# A nanobody at the strand and helices of a RelE-family toxin

A tyrosine on a strand of the target offers a binder both an aromatic ring to lean against and a backbone to pair with. Nearby helices add leucine and isoleucine side chains, bordered by lysines and glutamates. The target is a type II toxin-antitoxin mRNA interferase toxin of the RelE/StbE family, from Peptoniphilaceae, and the binder is a 123-residue nanobody that meets it through CDR2 and CDR3.

Target sequence: MRVIYSEKSLKSLKKLDKPIQKMIIHYMEKVGQLEEPRARGKALSANLRGFWRYRVSNYRIICEIDDDKLIICVVEVDHRKNIYKC

Starting nanobody: EVQLVESGGGLVQPGGSLRLSCAASGFNFDNYNSSWVRQAPGKGLEWVATINAVLGWTDYVDSVKGRFTISRDNAKKSLYLQMNSLRAEDTAVYYCAAIDKHYLTSNGNFEYRGQGTLVTVSS

Backbone model:
């Protein structure tokens, strides 16, 4: 599957250090190359039903997967909260 | 009308250098990732390099790393490829290519491609 990034996810990526950007992008390219991209992710429920989550280091990647167009759309990139921060 | 026009190809000896240029028009160049792809005689297209419009990073196929440098000038709507230490296996038609900024993959996917410029590396 081809991986695309929403405007929101591009803005989030732009704020990150370049090594982290490349790490996330390379991870999602590998997910798109899998025979079953969903195998590496977790299906979300409730108000996010139909979306999939991947984890890369301390980041959560929220995706919408379109089987008809063979596209994985990254819609959100968030840093996991670290409860040990002051 | 979308146009991508390559120039700067030619005949060069092994170890030589060339600088390719690509002039873009008819679309918002600032919102497109740009790539160079090449096609050796009798072979398929090979991705060479990409420069990302939004994030600013570059990426290269392993066989050209350290020898080729991709760059862009948004004011001139132009893409460049500086090719140093050229080898016989670099002989190909080189194409300028563009894809919407939402595609961050480095595998040479494109919406638009130019007509190409021939680079021949021969002793």
């Amino acid at each position: 599957m081809r991986v695309i990034y929403s405007e929101k996810s591009l803005k989030s990526l732009k704020k990150l250090d370049k090594p982290i950007q490349k790490m996330i992008i390379h991870y999602m390219e590998k997910v798109g190359q899998l025979e079953e991209p969903r195998a590496r992710g977790k299906a979300l429920s409730a108000n996010l039903r139909g979306f999939w989550r991947y984890r890369v280091s301390n980041y959560r990647i929220i995706c919408e997967i379109d089987d008809d167009k063979l596209i994985i759309c990254v819609v959100e990139v968030d840093h996991r909260k670290n409860i040990y921060k002051c | 009308e979308v146009q991508l026009v390559e120039s700067g190809g030619g005949l060069v000896q092994p170890g030589g250098s060339l600088r390719l240029s690509c002039a873009a028009s008819g679309f918002n160049f600032d919102n497109y990732n740009s790539s160079w792809v090449r096609q050796a005689p009798g072979k398929g297209l090979e991705w060479v390099a990409t420069i990302n419009a939004v994030l600013g990073w570059t990426d290269y196929v392993d066989s050209v790393k350290g020898r080729f440098t991709i760059s862009r000038d948004n004011a001139k709507k132009s893409l460049y490829l500086q090719m140093n230490s050229l080898r016989a296996e670099d002989t190909a038609v080189y194409y300028c290519a563009a894809i919407d900024k939402h595609y961050l993959t480095s595998n040479g996917n494109f919406e638009y491609r130019g007509q190409g410029t021939l680079v021949t590396v021969s002793s």

All structures and binding outcomes here are computed predictions, not measurements. Numbering runs sequentially along each chain and follows no antibody scheme. Each design is compared with the parent sequence, the best found up to that point.

## Design 1: W57I and Y103I

In the starting binder, Trp57 of CDR2 lies against target Lys22 and Ile25, and Tyr103 of CDR3 against target Arg2 and Ile4. Changing both to isoleucine strengthens predicted binding, and this design becomes the parent sequence.

Ile57 touches target Lys18 and Lys22, while Ile103 keeps Arg2. A compact aliphatic group may suit the hydrocarbon stems of these basic residues, but either mutation could account for the gain.

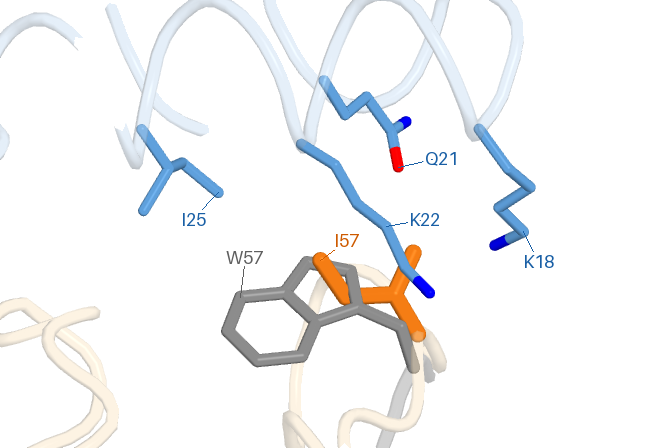
W57I beside target Lys18, Gln21, Lys22 and Ile25, with the old side chain gray, the new one orange and target residues blue. Each close-up shows one of several predicted models, with close polar atoms joined by dashes; the text counts only contacts that most of the models share.

## Design 2: I103W

Binder Ile103 rests on target Arg2. If it becomes tryptophan, the nanobody is predicted to bind worse, so isoleucine stays.

The indole reaches target Arg2, Val3, Ile4 and Ile71, and binder Lys101 picks up target Leu10. These added contacts do not explain the loss, though fitting so large a ring may strain the loop.

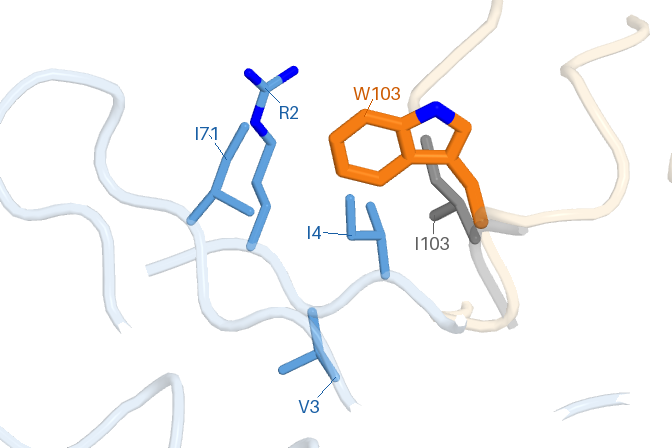
I103W with target Arg2, Val3, Ile4 and Ile71.

## Design 3: I99E

Ile99 of CDR3 only grazes target Arg2. Relative to the parent sequence, glutamate here seems to leave modelled complex formation unaffected, and it is not kept.

Glu99 forms a salt bridge with Arg2, while binder Thr58 loses its backbone hydrogen bond to target Lys22. The changes may offset each other, or the ion pair may merely repay the cost of shedding water.

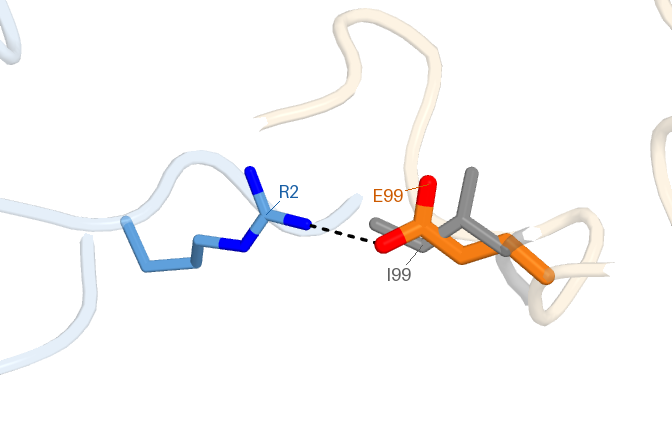
I99E next to target Arg2.

## Design 4: H102V and I103T

Binder His102 pairs backbone to backbone with target Tyr5, hydrogen-bonds to Glu7 and nestles against Tyr5, Ser6 and Leu10. Its neighbor Ile103 touches target Arg2. Assuming the binder acquires H102V and I103T, the complex is expected to be far less stable, and both are dropped.

No reliable binding arrangement emerges. Valine cannot reproduce histidine's side-chain hydrogen bond, a plausible cause, although the more polar threonine may contribute.

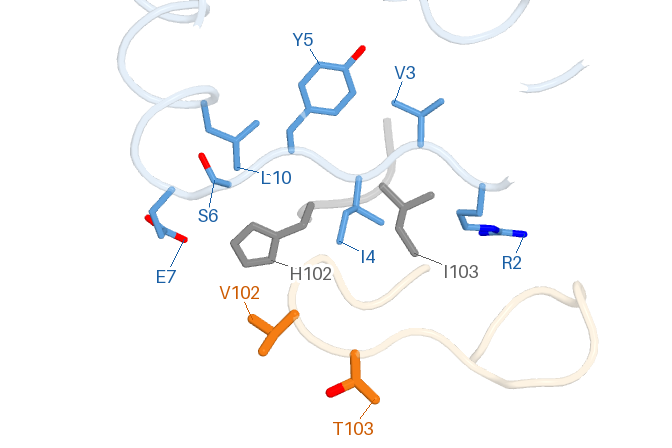
H102V and I103T laid onto the parent pose, along target Arg2 through Glu7 and Leu10.

## Design 5: T105A and S106V

Binder Thr105 sits against target Glu29, which binder Ser106 just brushes. Once T105A and S106V are in the sequence, predicted affinity is about the same, and the parent sequence stands.

Ala105 still touches Glu29, and Val106 makes a backbone hydrogen bond to it. Neither original hydroxyl appears essential in this setting.

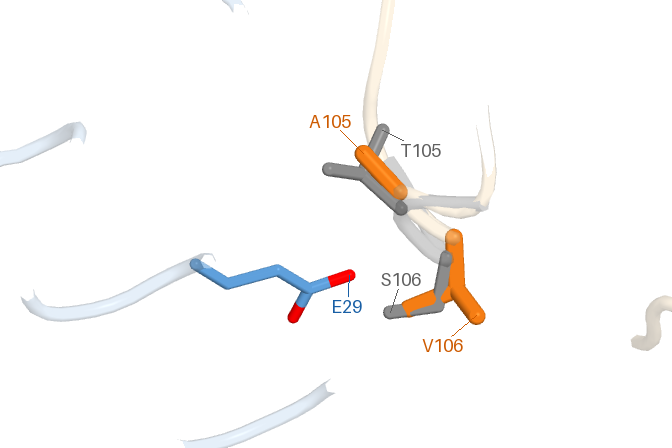
T105A and S106V beside target Glu29.

## Design 6: L55T and T105N

Leu55 of CDR2 lies among target Leu13, Lys14 and Gln21, with a backbone hydrogen bond to Lys18. Binder Thr105 contacts target Glu29. Together, L55T and T105N greatly weaken predicted binding and are discarded.

The nanobody cannot be placed with confidence. Shorter, polar threonine probably covers the helical surface poorly, but the effect of Asn105 is not separated.

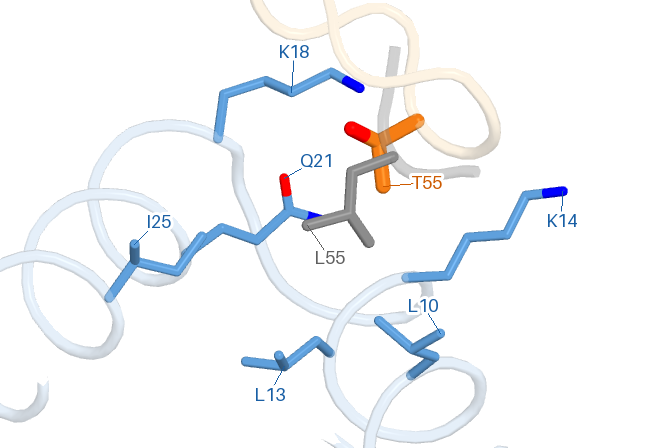
L55T superimposed on the parent pose, near target Leu13, Lys14, Lys18 and Gln21.

## Design 7: D59Y and H102M

Asp59 of CDR2 hydrogen-bonds to target His26, and binder His102 to target Tyr5 and Glu7. If D59Y and H102M are made, the nanobody is predicted to bind far worse, and neither is retained.

Its orientation becomes uncertain. Each mutation replaces a hydrogen-bonding side chain with a more hydrophobic one of different shape, so either could be responsible.

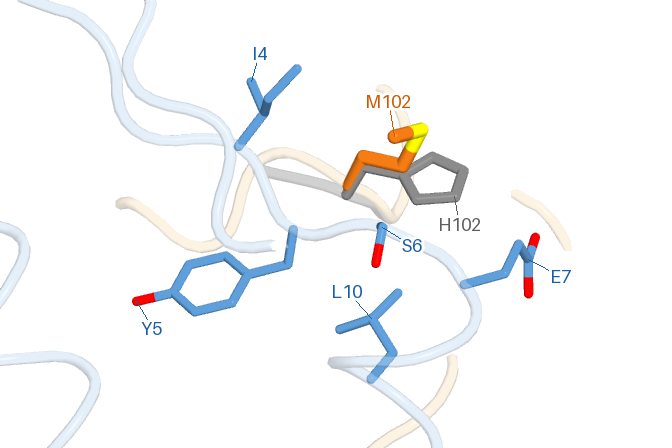
H102M with target Ile4, Tyr5, Ser6, Glu7 and Leu10.

## Design 8: I103Y and N109W

Binder Ile103 leans on target Arg2, and binder Asn109 only just reaches it. Relative to the parent sequence, I103Y with N109W seems to strongly disfavor the modelled complex, and the pair is set aside.

There is no dependable structure to inspect. Tyr103 is accommodated in the starting design, but adding both rings near Arg2 may crowd the strand.

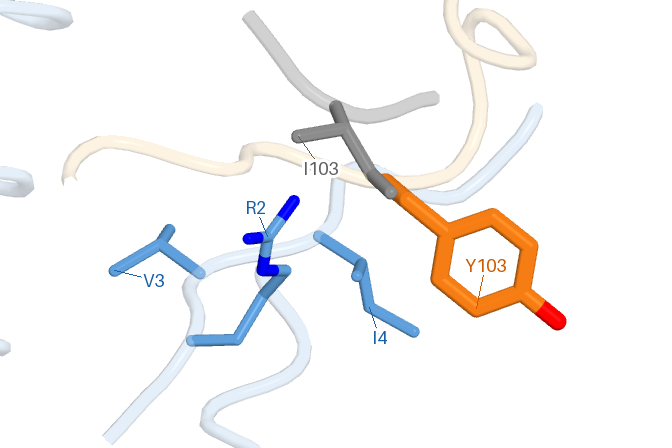
I103Y placed on the parent pose, beside target Arg2, Val3 and Ile4.

## Design 9: K101L and I103Y

Lys101 of CDR3 forms a salt bridge with target Glu7, while binder Ile103 meets target Arg2. With K101L and I103Y, the complex is expected to be much less stable, so the parent sequence remains.

No convincing docking is found. Leucine cannot pair with a carboxylate, which may add to any cost of tyrosine at 103.

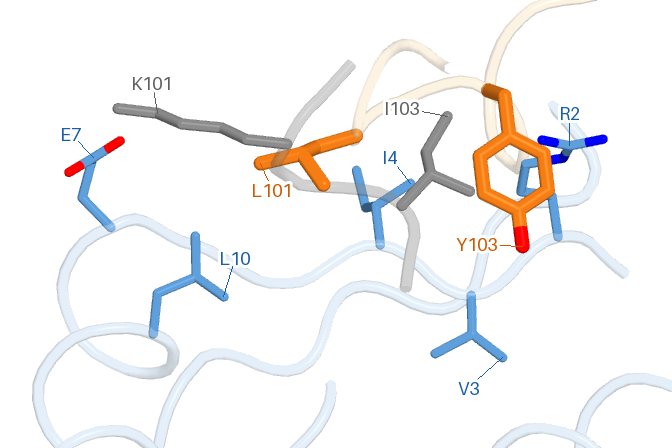
K101L and I103Y overlaid on the parent pose, with target Arg2, Ile4, Glu7 and Leu10.

## Design 10: H102N and S106D

Binder His102 engages target Tyr5 through Glu7 and Leu10, and binder Ser106 skims target Glu29. Once H102N and S106D are introduced, predicted affinity is far lower, and both are rejected.

The binding geometry is unresolved. Asparagine can hydrogen-bond but may lack the ring's reach and packing surface, while Asp106 could repel Glu29.

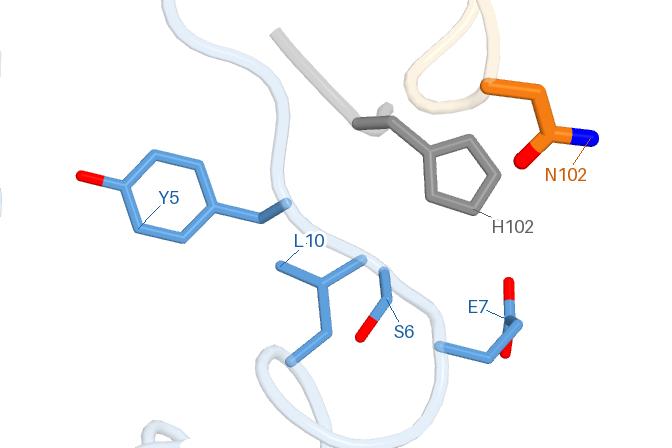
H102N laid onto the parent pose, near target Tyr5, Ser6, Glu7 and Leu10.

## Design 11: N52M

Asn52 of CDR2 makes no lasting contact with the target. Methionine in its place strengthens predicted binding and joins the parent sequence.

Met52 reaches target Ile25. As the only mutation, it earns the credit, probably because a flexible nonpolar chain can cover a hydrophobic surface that the short amide leaves unused.

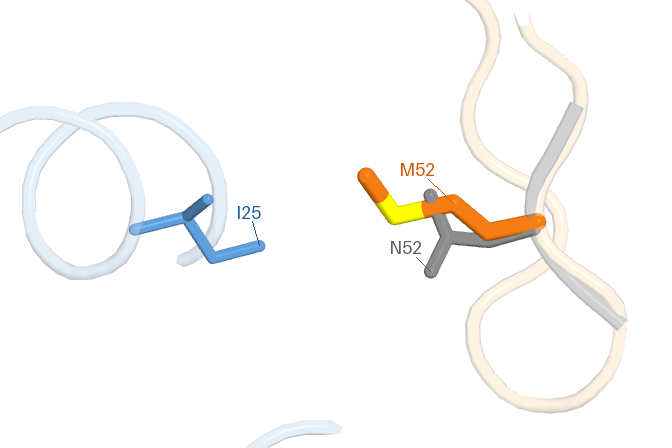
N52M next to target Ile25.

## Design 12: K101R and I103Y

Binder Lys101 pairs with target Glu7, and binder Ile103 rests on target Arg2. If K101R and I103Y are made, the nanobody is predicted to bind far worse, and neither is carried forward.

Arg101 keeps the salt bridge, and Tyr103 touches target Arg2 and Ile4, so the contacts do not explain the drop. A penalty for aromatic bulk at 103 would agree with I103W, but arginine may have its own cost.

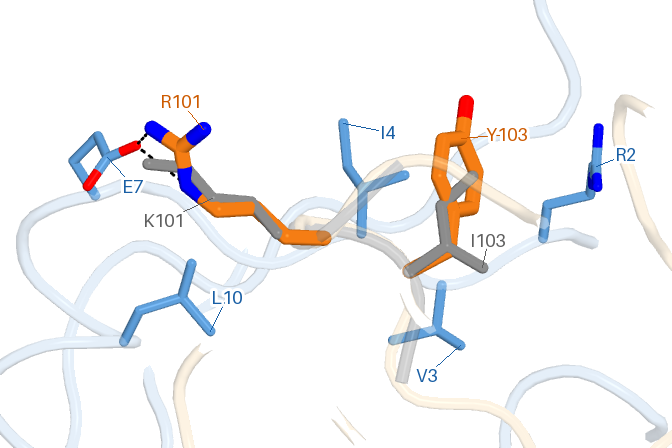
K101R and I103Y with target Arg2, Ile4, Glu7 and Leu10.

## Design 13: L55D and L104Y

Binder Leu55 covers target Leu13, Lys14 and Gln21, while Leu104 of CDR3 sits among target Tyr5, Leu10 and Ile25. Compared with the parent sequence, L55D with L104Y seems to strongly disfavor modelled complex formation, and both are dropped.

No trustworthy placement results. Burying aspartate against a partly nonpolar surface is likely to be costly, though this design cannot separate that from the tyrosine's effect.

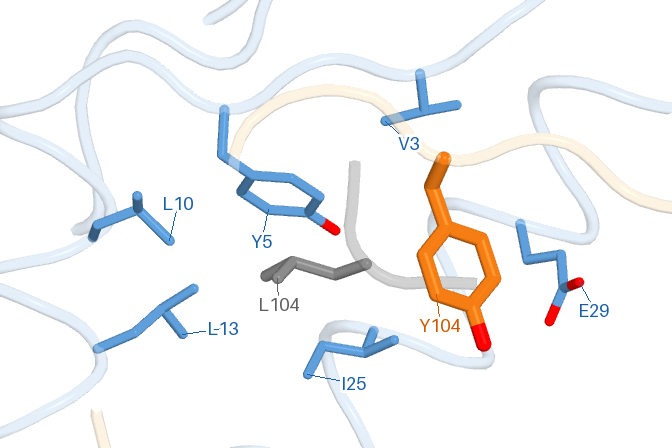
L104Y superimposed on the parent pose, among target Tyr5, Leu10, Ile25 and Glu29.

## Design 14: D59E and L104F

Binder Asp59 bonds to target His26, and binder Leu104 contacts target Tyr5, Leu10 and Ile25. Assuming the binder acquires D59E and L104F, the complex is expected to be about as stable as before, and the parent sequence stays.

Glu59 keeps the His26 bond and gains a salt bridge to target Lys22, but approaches the like charge of Glu29. Phe104 touches Glu29 and pairs its backbone with target Val3, while CDR2 packing shifts toward target Ile25. The gains and losses apparently balance.

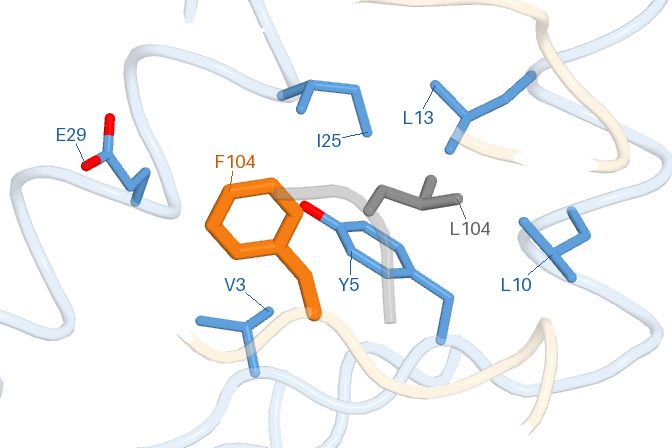
L104F with target Val3, Tyr5, Leu10, Ile25 and Glu29.

## Design 15: L55H and T58Q

Binder Leu55 lies on the helical surface around target Leu13, and binder Thr58 makes a backbone hydrogen bond to target Lys22. Once L55H and T58Q are present, predicted affinity is much lower, and neither is kept.

The complex has no well-defined arrangement. A backbone bond can in principle survive substitution, so the polar ring at 55 is the likelier cause, though it is not isolated.

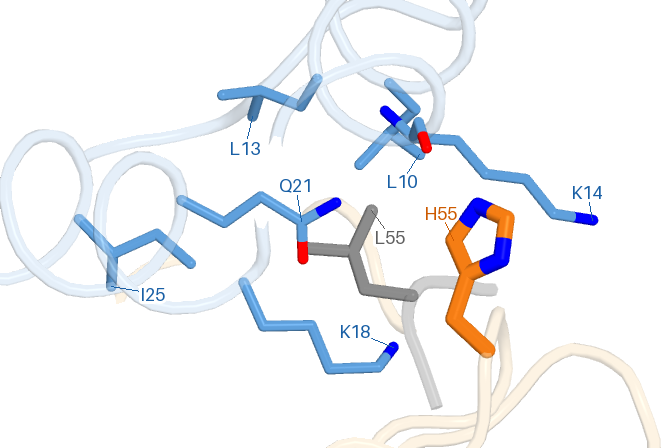
L55H placed on the parent pose, near target Leu10, Leu13, Lys14 and Gln21.

## Design 16: I57W and L104Y

Binder Ile57 touches target Lys18 and Lys22, and binder Leu104 meets target Tyr5, Leu10 and Ile25. Together, I57W and L104Y strengthen predicted binding, giving a new parent sequence.

Trp57 spans target Lys18, Gln21, Lys22 and Ile25 and hydrogen-bonds to Gln21. Tyr104 lies along target Ile25, His26 and Glu29, and binder Ser106 now hydrogen-bonds to Glu29. Aromatic rings bearing polar groups plausibly suit this mixed surface, though neither mutation can be credited alone. Their success here suggests that Y103I drives the gain in design 1 and L55D the loss in design 13.

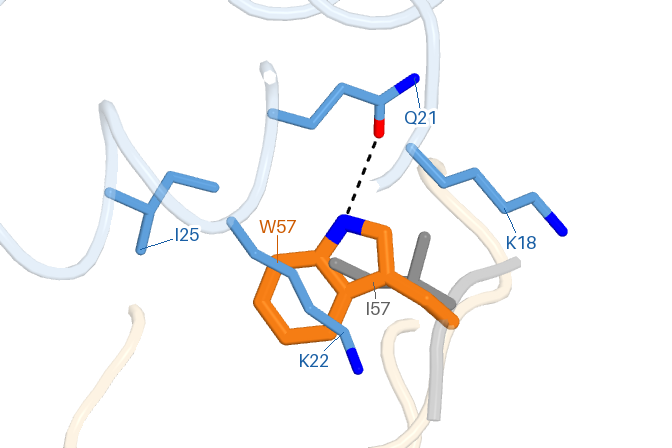
I57W beside target Lys18, Gln21, Lys22 and Ile25.

## Design 17: L55K

Binder Leu55 now nestles against target Leu10, Leu13 and Lys14. If it becomes lysine, the nanobody is predicted to bind far worse, so leucine stays.

No credible bound position remains, and here position 55 alone is responsible. Lysine probably puts a charge against the target leucines and close to the like charge of Lys14.

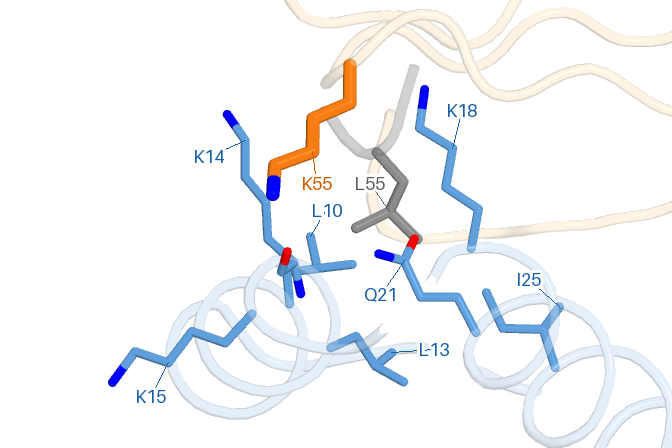
L55K overlaid on the parent pose, with target Leu10, Leu13, Lys14, Lys15 and Lys18.

## Design 18: L55E and T58Q

Binder Leu55 occupies the same patch, and binder Thr58 retains its backbone bond to target Lys22. Relative to the parent sequence, L55E with T58Q seems to strongly disfavor the modelled complex, and both are discarded.

The interface cannot be reliably modelled. Nearby target lysines apparently do not compensate for burying a carboxylate, although Gln58 may share the blame.

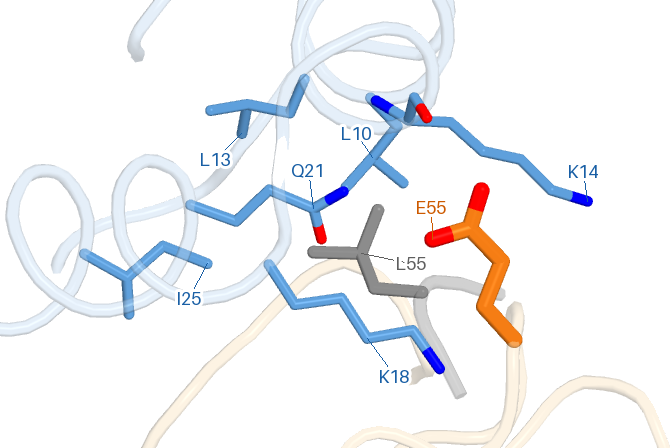
L55E laid onto the parent pose, near target Leu10, Leu13, Lys14 and Lys18.

## The resulting interface

Design 16 is the best overall, with far better predicted binding than the start. Its net mutations are N52M, Y103I and L104Y, and its interface is modelled with confidence.

Final nanobody: EVQLVESGGGLVQPGGSLRLSCAASGFNFDNYNSSWVRQAPGKGLEWVATIMAVLGWTDYVDSVKGRFTISRDNAKKSLYLQMNSLRAEDTAVYYCAAIDKHIYTSNGNFEYRGQGTLVTVSS

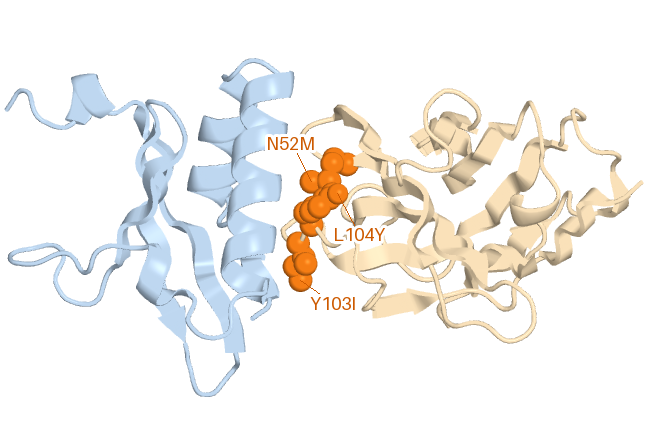
The whole final complex, with the target pale blue, the binder pale orange and side chains that differ from the start as orange spheres.

## What this target asks of a binder

On the helices, the predictions favor hydrophobic cover: binder Leu55 against target Leu10 and Leu13, and binder Trp57 and Tyr104 together around target Ile25. Methionine is favored at binder position 52, although its contact with Ile25 is not evident in the final model. Binder Thr58, Asp59 and Ser106 add hydrogen bonds to target Lys22, His26 and Glu29, respectively.

Along the strand and just beyond it, they favor binder His102 paired with target Tyr5 and bonded to Glu7, binder Lys101 countering that glutamate, and a compact isoleucine at 103 over target Arg2 and Ile4. The case for Lys101 and His102 rests on their contacts and on paired mutations.

The predictions argue against polar or charged residues at binder position 55, aromatic bulk at 103, and replacement of Lys101 or His102. They also give no reward to the extra salt bridges from positions 59 and 99, so a new contact should be weighed against what it displaces.